The target is a bacterial acyl carrier protein.

Target sequence: MSDDVFAAVARLLREELDLAGELRPEMRLVEDLELDSIRLLTLATAVEDRFFICLDEADEEAIVTLGDLVAVIAARRGGRDGE

Starting binder sequence: SLEEKLRSIIRKIRYGRIDPEEAARELREIRKELIELFARSSRSAQRDLRRIIRGVSEVIRALDAILRNGEDSAELEEALDELEEEVDEYYRKN

Predicted structure:
Amino acid sequence: MSDDVFAAVARLLREELDLAGELRPEMRLVEDLELDSIRLLTLATAVEDRFFICLDEADEEAIVTLGDLVAVIAARRGGRDGE
Amino acid sequence: SLEEKLRSIIRKIRYGRIDPEEAARELREIRKELIELFARSSRSAQRDLRRIIRGVSEVIRALDAILRNGEDSAELEEALDELEEEVDEYYRKN
């Protein structure tokens, strides 16, 4: 788990989505953090802008927990698109 | 209208009539409007709008790459073509 990425995502959740409370990697974005589709989309675009990445449809389908989101961000930051 | 904004910014970028930093800012504003429209739309329209929003994000990424890493106009042109295709499809259906 990238701690700097986790901290940045946590900040986005607090500042952009007004989420309060403890944030842990195992928390599910929908079931535990109770994000609806609008807030999920807002989070996705905020993440893309903050980290200079794009989340594709497969990424979005694979992301269930906060930890999943952090892992996808770290992978996209660390990798070029493989050409 | 939102359609007019999308088509206008695509043309400005394609013909070099807007600098990349300003284009990215304008696209981020348009994306906010698209998210607001998404919030008021049916599930079918939401799927289509999500594709447009993703297309906008891809153009923003391509513009940011030019600003950060130097020129790669082929990637930008591809992103613009894909966005325009999604815009055309959405507005043909809706």

All structures and outcomes here are computed predictions, and none comes from a laboratory measurement.

Q: How does a variant with binder mutations I53E, R54A and R61E compare with the start?

A: It is a far poorer predicted binder. In the starting binder's third helix, I53 rests against target L41, R54 forms a salt bridge with target E60, and R61 touches target C54. The variant has no reliable pose, perhaps because it turns more negative against an acidic target. The start remains the working design.

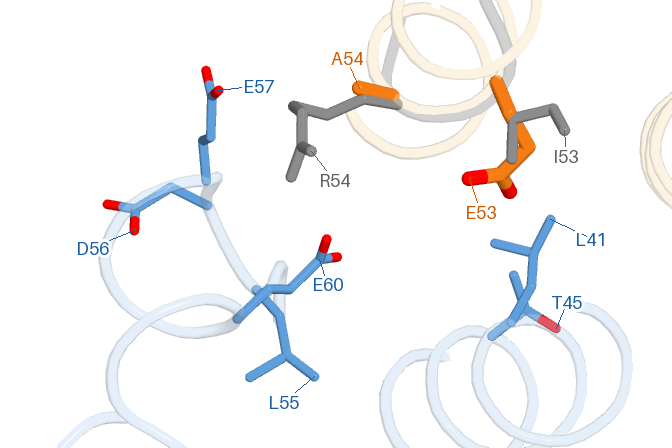
R54A and I53E overlaid on the earlier pose near target L41 and E60, with old side chains gray, new ones orange and target residues blue. These views use one predicted model apiece and draw its polar contacts as dashes; some don't hold up in repeat predictions, and the text doesn't count them.

Q: What happens with I35L, F38R and E58T?

A: The variant ranks far worse and cannot be placed with confidence. Binder I35 and F38, in helix 2, both meet target L41, and F38 also reaches target S37 and I38. Binder E58, in helix 3, lies against target C54. Arginine may suit the hydrophobic patch poorly, though its effect is not isolated.

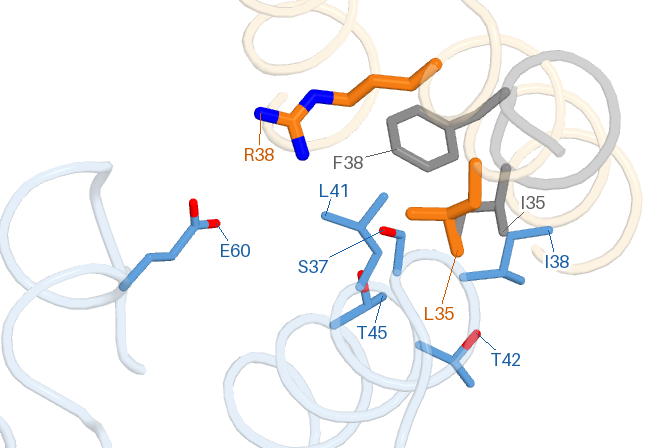
I35L and F38R with target S37, I38 and L41.

Q: What do R61D and E78R do together?

A: They are expected to reduce affinity sharply, and the pose becomes uncertain. Binder E78, in helix 4, has no lasting target contact. That makes R61D the likelier cause, since it puts a short acid where arginine meets target C54.

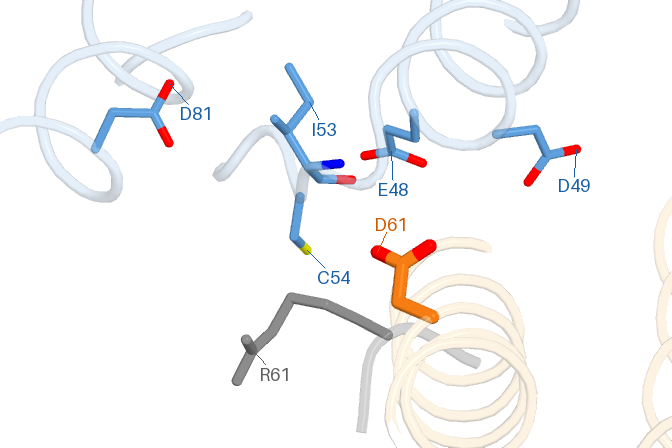
R61D with target E48, D49, I53 and C54.

Q: How does the combination of R28K, I53Y and R54V fare?

A: It ranks far worse, with no dependable pose. Binder R28, in helix 2, pairs with target D49, and lysine keeps its charge but changes its reach and hydrogen bonding. The other mutations add bulk beside target L41 and remove the bridge to target E60. Any of them could contribute.

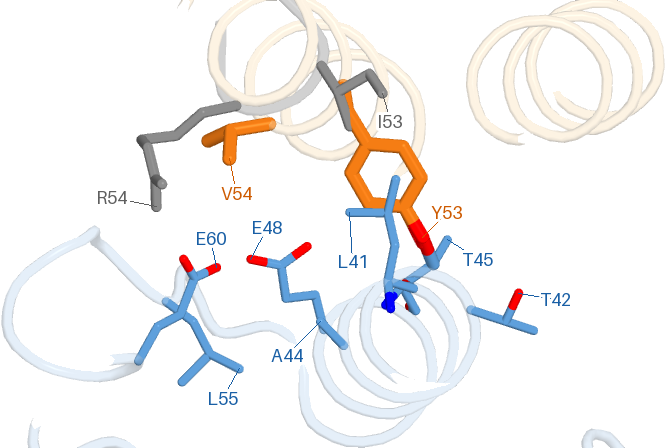
I53Y and R54V with target L41, T45 and E60.

Q: What follows from R28H, R31M and R68M?

A: The result is a much poorer predicted binder, with no clear placement. In the working design, R28 and its helix 2 neighbor R31 both bridge to target D49, and R31 also touches target T45. Binder R68, in helix 3, leans on target F52. Methionine and mostly neutral histidine probably cannot replace the charge pairing.

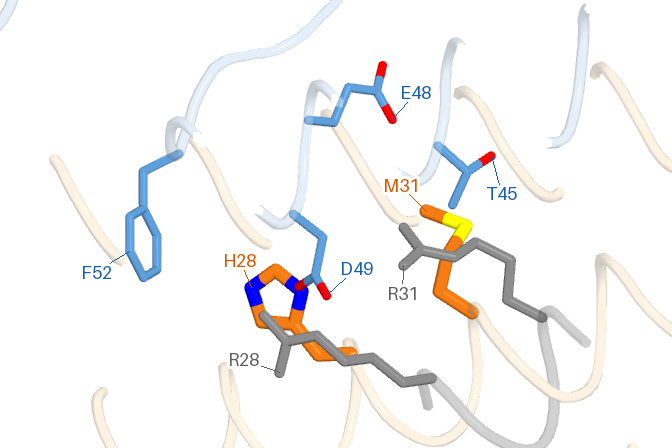
R31M and R28H with target T45, E48 and D49.

Q: How do R25E, I52A and R61D affect the design?

A: Predicted affinity drops steeply, and no trustworthy pose emerges. Binder R25 in helix 2 and I52 in helix 3 have no regular target contact, so only R61D alters a direct one, with target C54. Both charge reversals may also weaken attraction to the acidic target.

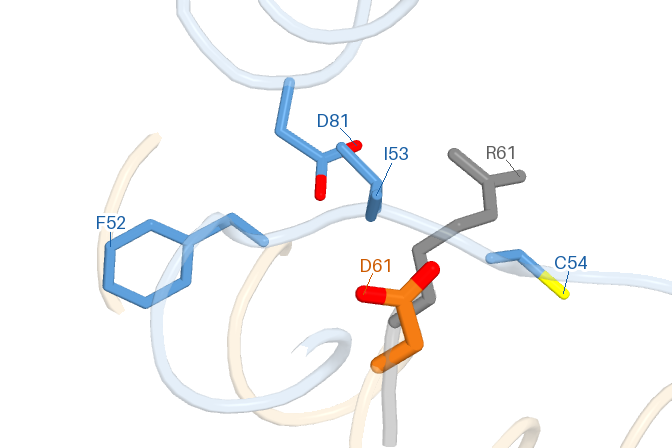
R61D with target F52, I53 and C54.

Q: And R25E with R61D, leaving binder I52 unchanged?

A: This variant also ranks far worse than the working design and has no settled pose. I52A is therefore not needed for the loss. Suspicion again falls on binder position 61, although R25E may share the blame.

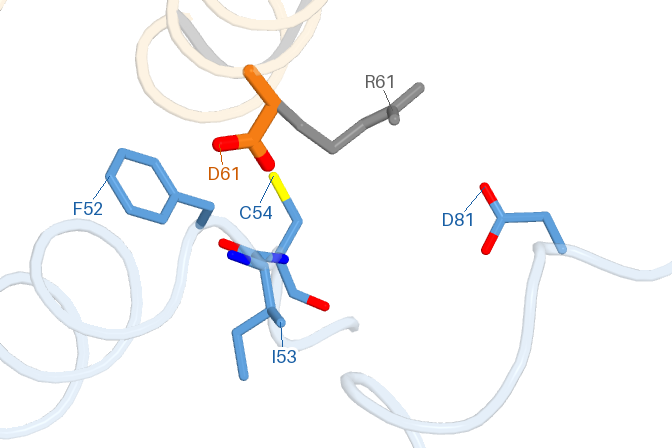
R61D overlaid on the earlier pose near target F52, I53 and C54.

Q: What is the effect of I35V, A39T and R68F?

A: They are expected to reduce affinity. Each position keeps its partner: binder V35 touches target L41, T39 in helix 2 touches target I38, and F68 touches target F52. The contacts leave the decline unexplained, though a smaller side chain at 35 or the lost charge at 68 might matter.

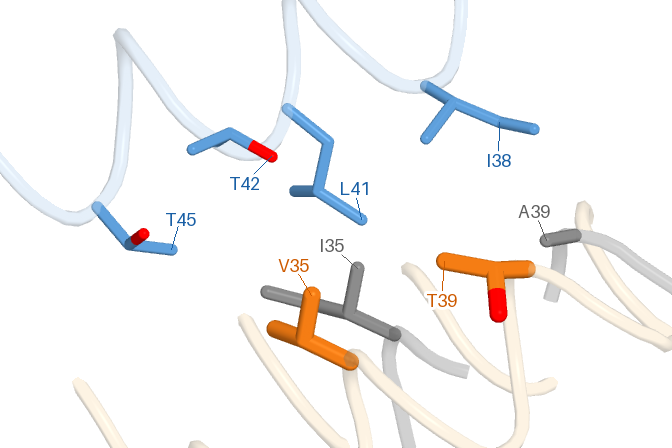
I35V and A39T with target I38, L41 and T42.

Q: Where does a variant with R31Q, R50E and R54Y rank?

A: It ranks far worse, and its position on the target is uncertain. The mutations remove binder R31's bridge to target D49 and the bridges from binder R50 and R54 to target E60. R50, in helix 3, also lies against target L41. A glutamate there may repel the acid that arginine attracts, but no single mutation can be blamed.

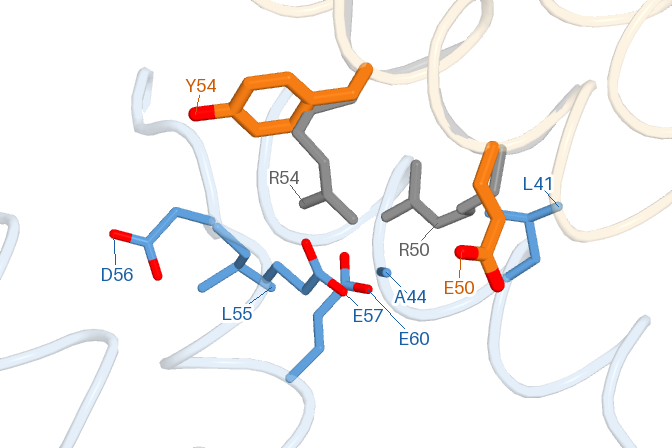
R54Y and R50E overlaid on the earlier pose near target L41, D56 and E60.

Q: What comes of R31Y, I35F and R54M?

A: They give a far poorer predicted binder that lacks a reliable pose. The arginines that pair with target D49 and E60 become neutral, and a larger ring replaces the isoleucine beside target L41. Lost attraction and crowding are both plausible.

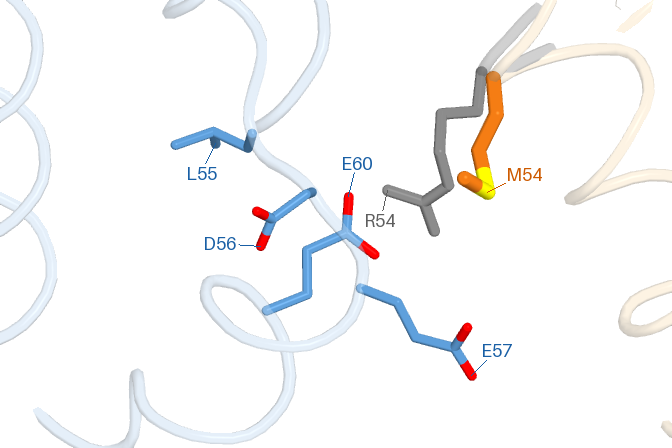
R54M overlaid on the earlier pose near target L55, D56, E57 and E60.

Q: How does the binder respond to R28Y, A39D and R61E?

A: Its expected affinity falls greatly, and it cannot be confidently placed. Tyrosine cannot keep binder R28's salt bridge with target D49, while acids replace the residues touching target I38 and C54. Added negative charge probably suits this surface poorly.

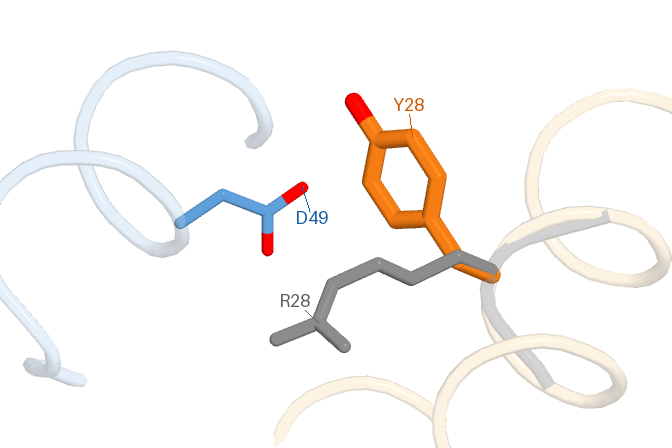
R28Y overlaid on the earlier pose near target D49.

Q: What happens with Y15D, E78R and A79R?

A: This variant is a better predicted binder and becomes the working design. Binder position 15 in helix 1 and positions 78 and 79 in helix 4 have no lasting target contact before or after, though binder R61 now also rests on target F52. The more positive net charge may help from a distance. E78R's presence here also supports R61D as the problem in their earlier pairing.

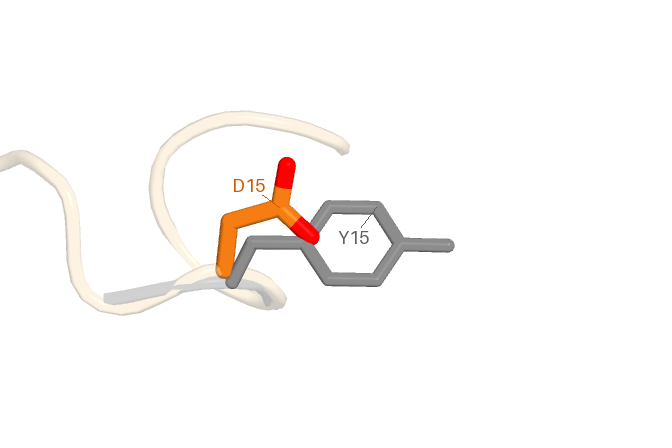
Y15D, with the old binder overlaid on the new pose and no target residue close enough to draw.

Q: How do I53V, I60Y and R61F compare with this working design?

A: They yield a poorer predicted binder. Binder V53 still meets target L41, and position 60, in helix 3, shifts from grazing target D49 to grazing target F52. Binder R61 bridges to target D49 and lies along target F52, I53 and C54. Phenylalanine keeps that packing and adds target E48, but loses the salt bridge, which suggests that packing alone is insufficient here. Elsewhere, binder F38 gains contact with target S37, and binder R28 stops packing against target D49.

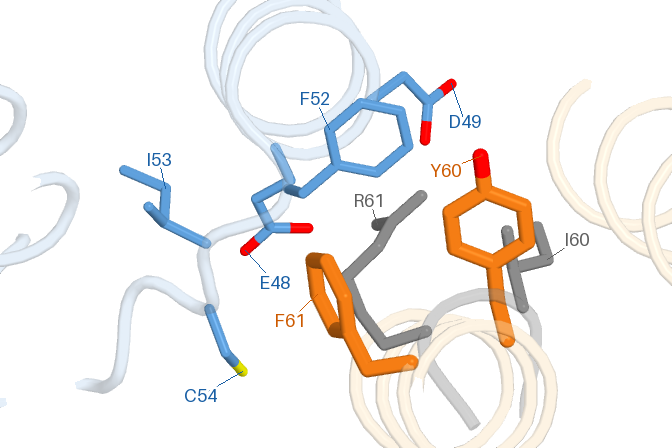
R61F and I60Y with target E48, D49, F52, I53 and C54.

Q: What do A39G and E75R do?

A: They are expected to enhance affinity, and both join the working design. Binder G39 only brushes target I38, where alanine rests against it, and binder F38 loses its contact with that residue too. Position 75, in helix 4, has no steady partner at this stage. The contacts do not explain the gain, but added positive charge might.

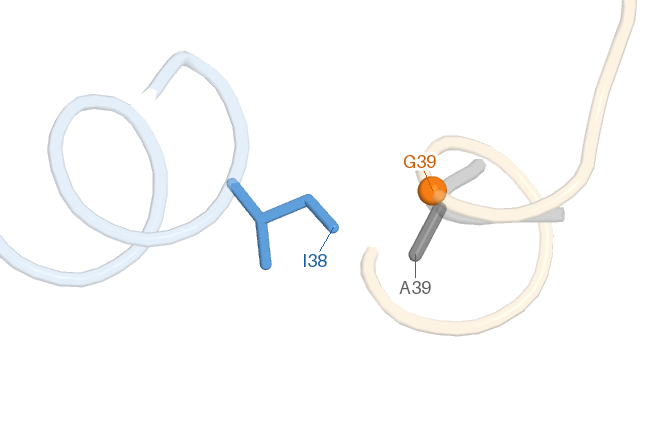
A39G with target I38.

Q: How does a variant carrying R31Q, F38Y and R61Y fare?

A: It ranks far worse, with no dependable pose. Binder R31 and R61 both give up the charge that pairs with target D49, and the R61 side chain that hydrogen bonds to the backbone of target I53 is gone. F38Y adds a polar hydroxyl near target L41. The lost charges are a plausible cause.

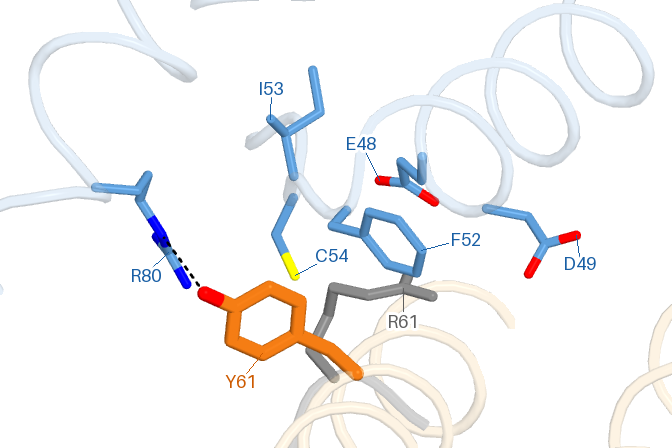
R61Y with target D49, F52, I53 and C54.

Q: What is the outcome of R28I, R31P and S57E?

A: Affinity is predicted to fall sharply, and the pose is unresolved. Both helix 2 arginines facing target D49 disappear, and proline may distort that helix. Binder S57, in helix 3, hydrogen bonds to target E48, so glutamate there would likely set acid against acid.

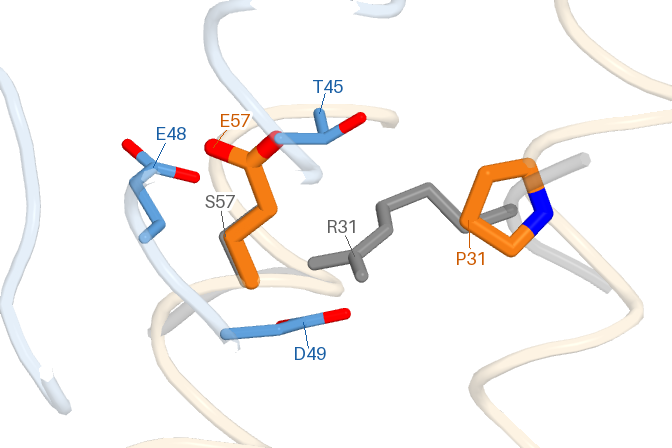
S57E and R31P overlaid on the earlier pose near target T45, E48 and D49.

Q: What follows from R54Y, N69H and D88A?

A: The variant ranks better and becomes the working design. Binder Y54 trades the salt bridge with target E60 for packing along target C54, L55 and D56, a loop that may suit a flat ring. Binder R31 gains a bridge to target E48, and binder R50 a hydrogen bond to the backbone of target L55. Binder H69, in helix 3, now grazes target E83, while position 88, in helix 4, stays out of contact. No mutation gets sole credit, but R54Y's earlier loss probably owes more to its companions, R31Q and R50E.

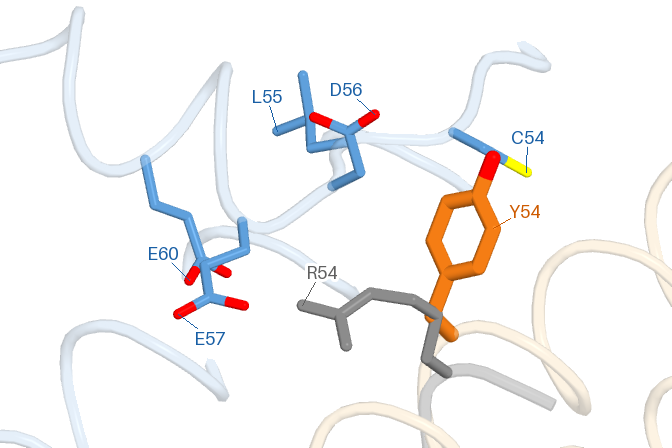
R54Y with target C54, L55, D56 and E60.

Q: How do I35Y, R61Y and R68F perform?

A: They make a much poorer predicted binder with no clear placement. Aromatic rings replace the binder's isoleucine at target L41 and its arginines at target F52. R61 now bridges to target D49 and hydrogen bonds to the backbones of target E48 and I53, a network that tyrosine is unlikely to reproduce.

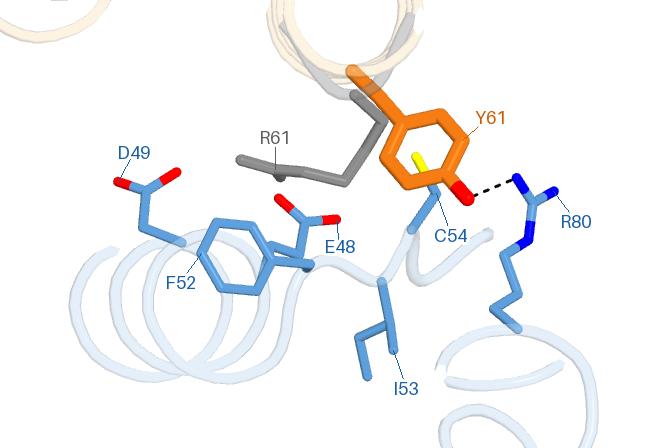
R61Y with target E48, D49, F52 and I53.

Q: What is the effect of R7Y, I30L and R61D?

A: The variant ranks far worse. Binder positions 7 and 30, in helices 1 and 2, make no steady target contact either way. Binder D61 touches only target C54, losing arginine's salt bridge, backbone hydrogen bonds and other packing. Binder R50 lets go of target L41 and L55, while Y54 shifts from target L55 toward target E57 and E60. R61D probably drives the loss.

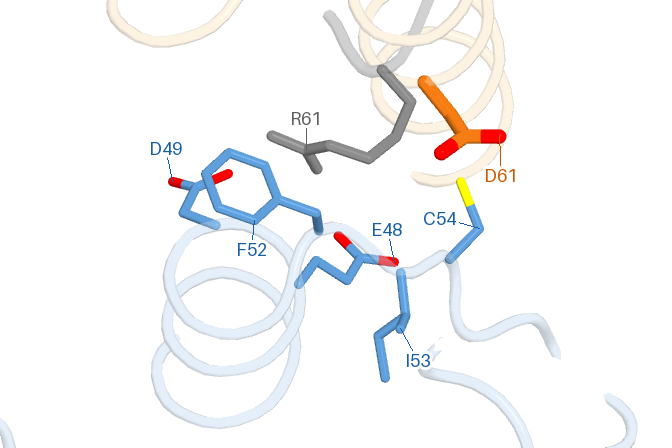
R61D with target E48, D49, F52, I53 and C54.

The best design overall carries Y15D, A39G, R54Y, N69H, E75R, E78R, A79R and D88A. It is a far better predicted binder than the start, and its interface is modelled with confidence.

Final binder sequence: SLEEKLRSIIRKIRDGRIDPEEAARELREIRKELIELFGRSSRSAQRDLRRIIYGVSEVIRALDAILRHGEDSARLERRLDELEEEVAEYYRKN

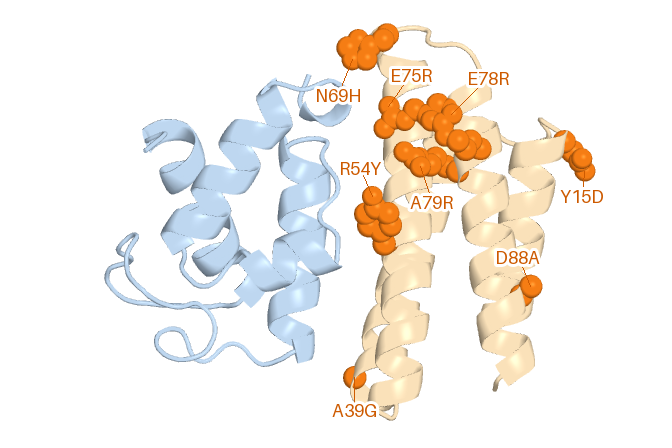
The whole final complex, with the target pale blue, the binder pale orange and side chains that differ from the start as orange spheres.

For this target, the predictions favor arginines at binder positions 28, 31 and 61 around target D49, and at 50 facing target E60. R61 looks especially valuable because it combines charge, backbone hydrogen bonds and packing, and every variant replacing it ranks worse.

They also favor hydrophobic I35, F38 and I53 on the binder around target L41, tyrosine at 54 along the target's C54 to D56 loop, and a small polar serine at 57 for target E48. At the edge, binder D64 and R68 rest on target F52, binder E71 pairs with target R80, and binder R75 pairs with target D81 despite lying near the like-charged R80.

Extra positive charge on helix 4 accompanies predicted gains. The changes to avoid appear to be acids at binder positions 50, 53, 57 or 61, loss of the arginines around target D49, and charged or bulkier side chains around target L41. Because the mutations come in groups, each of these preferences is an inference.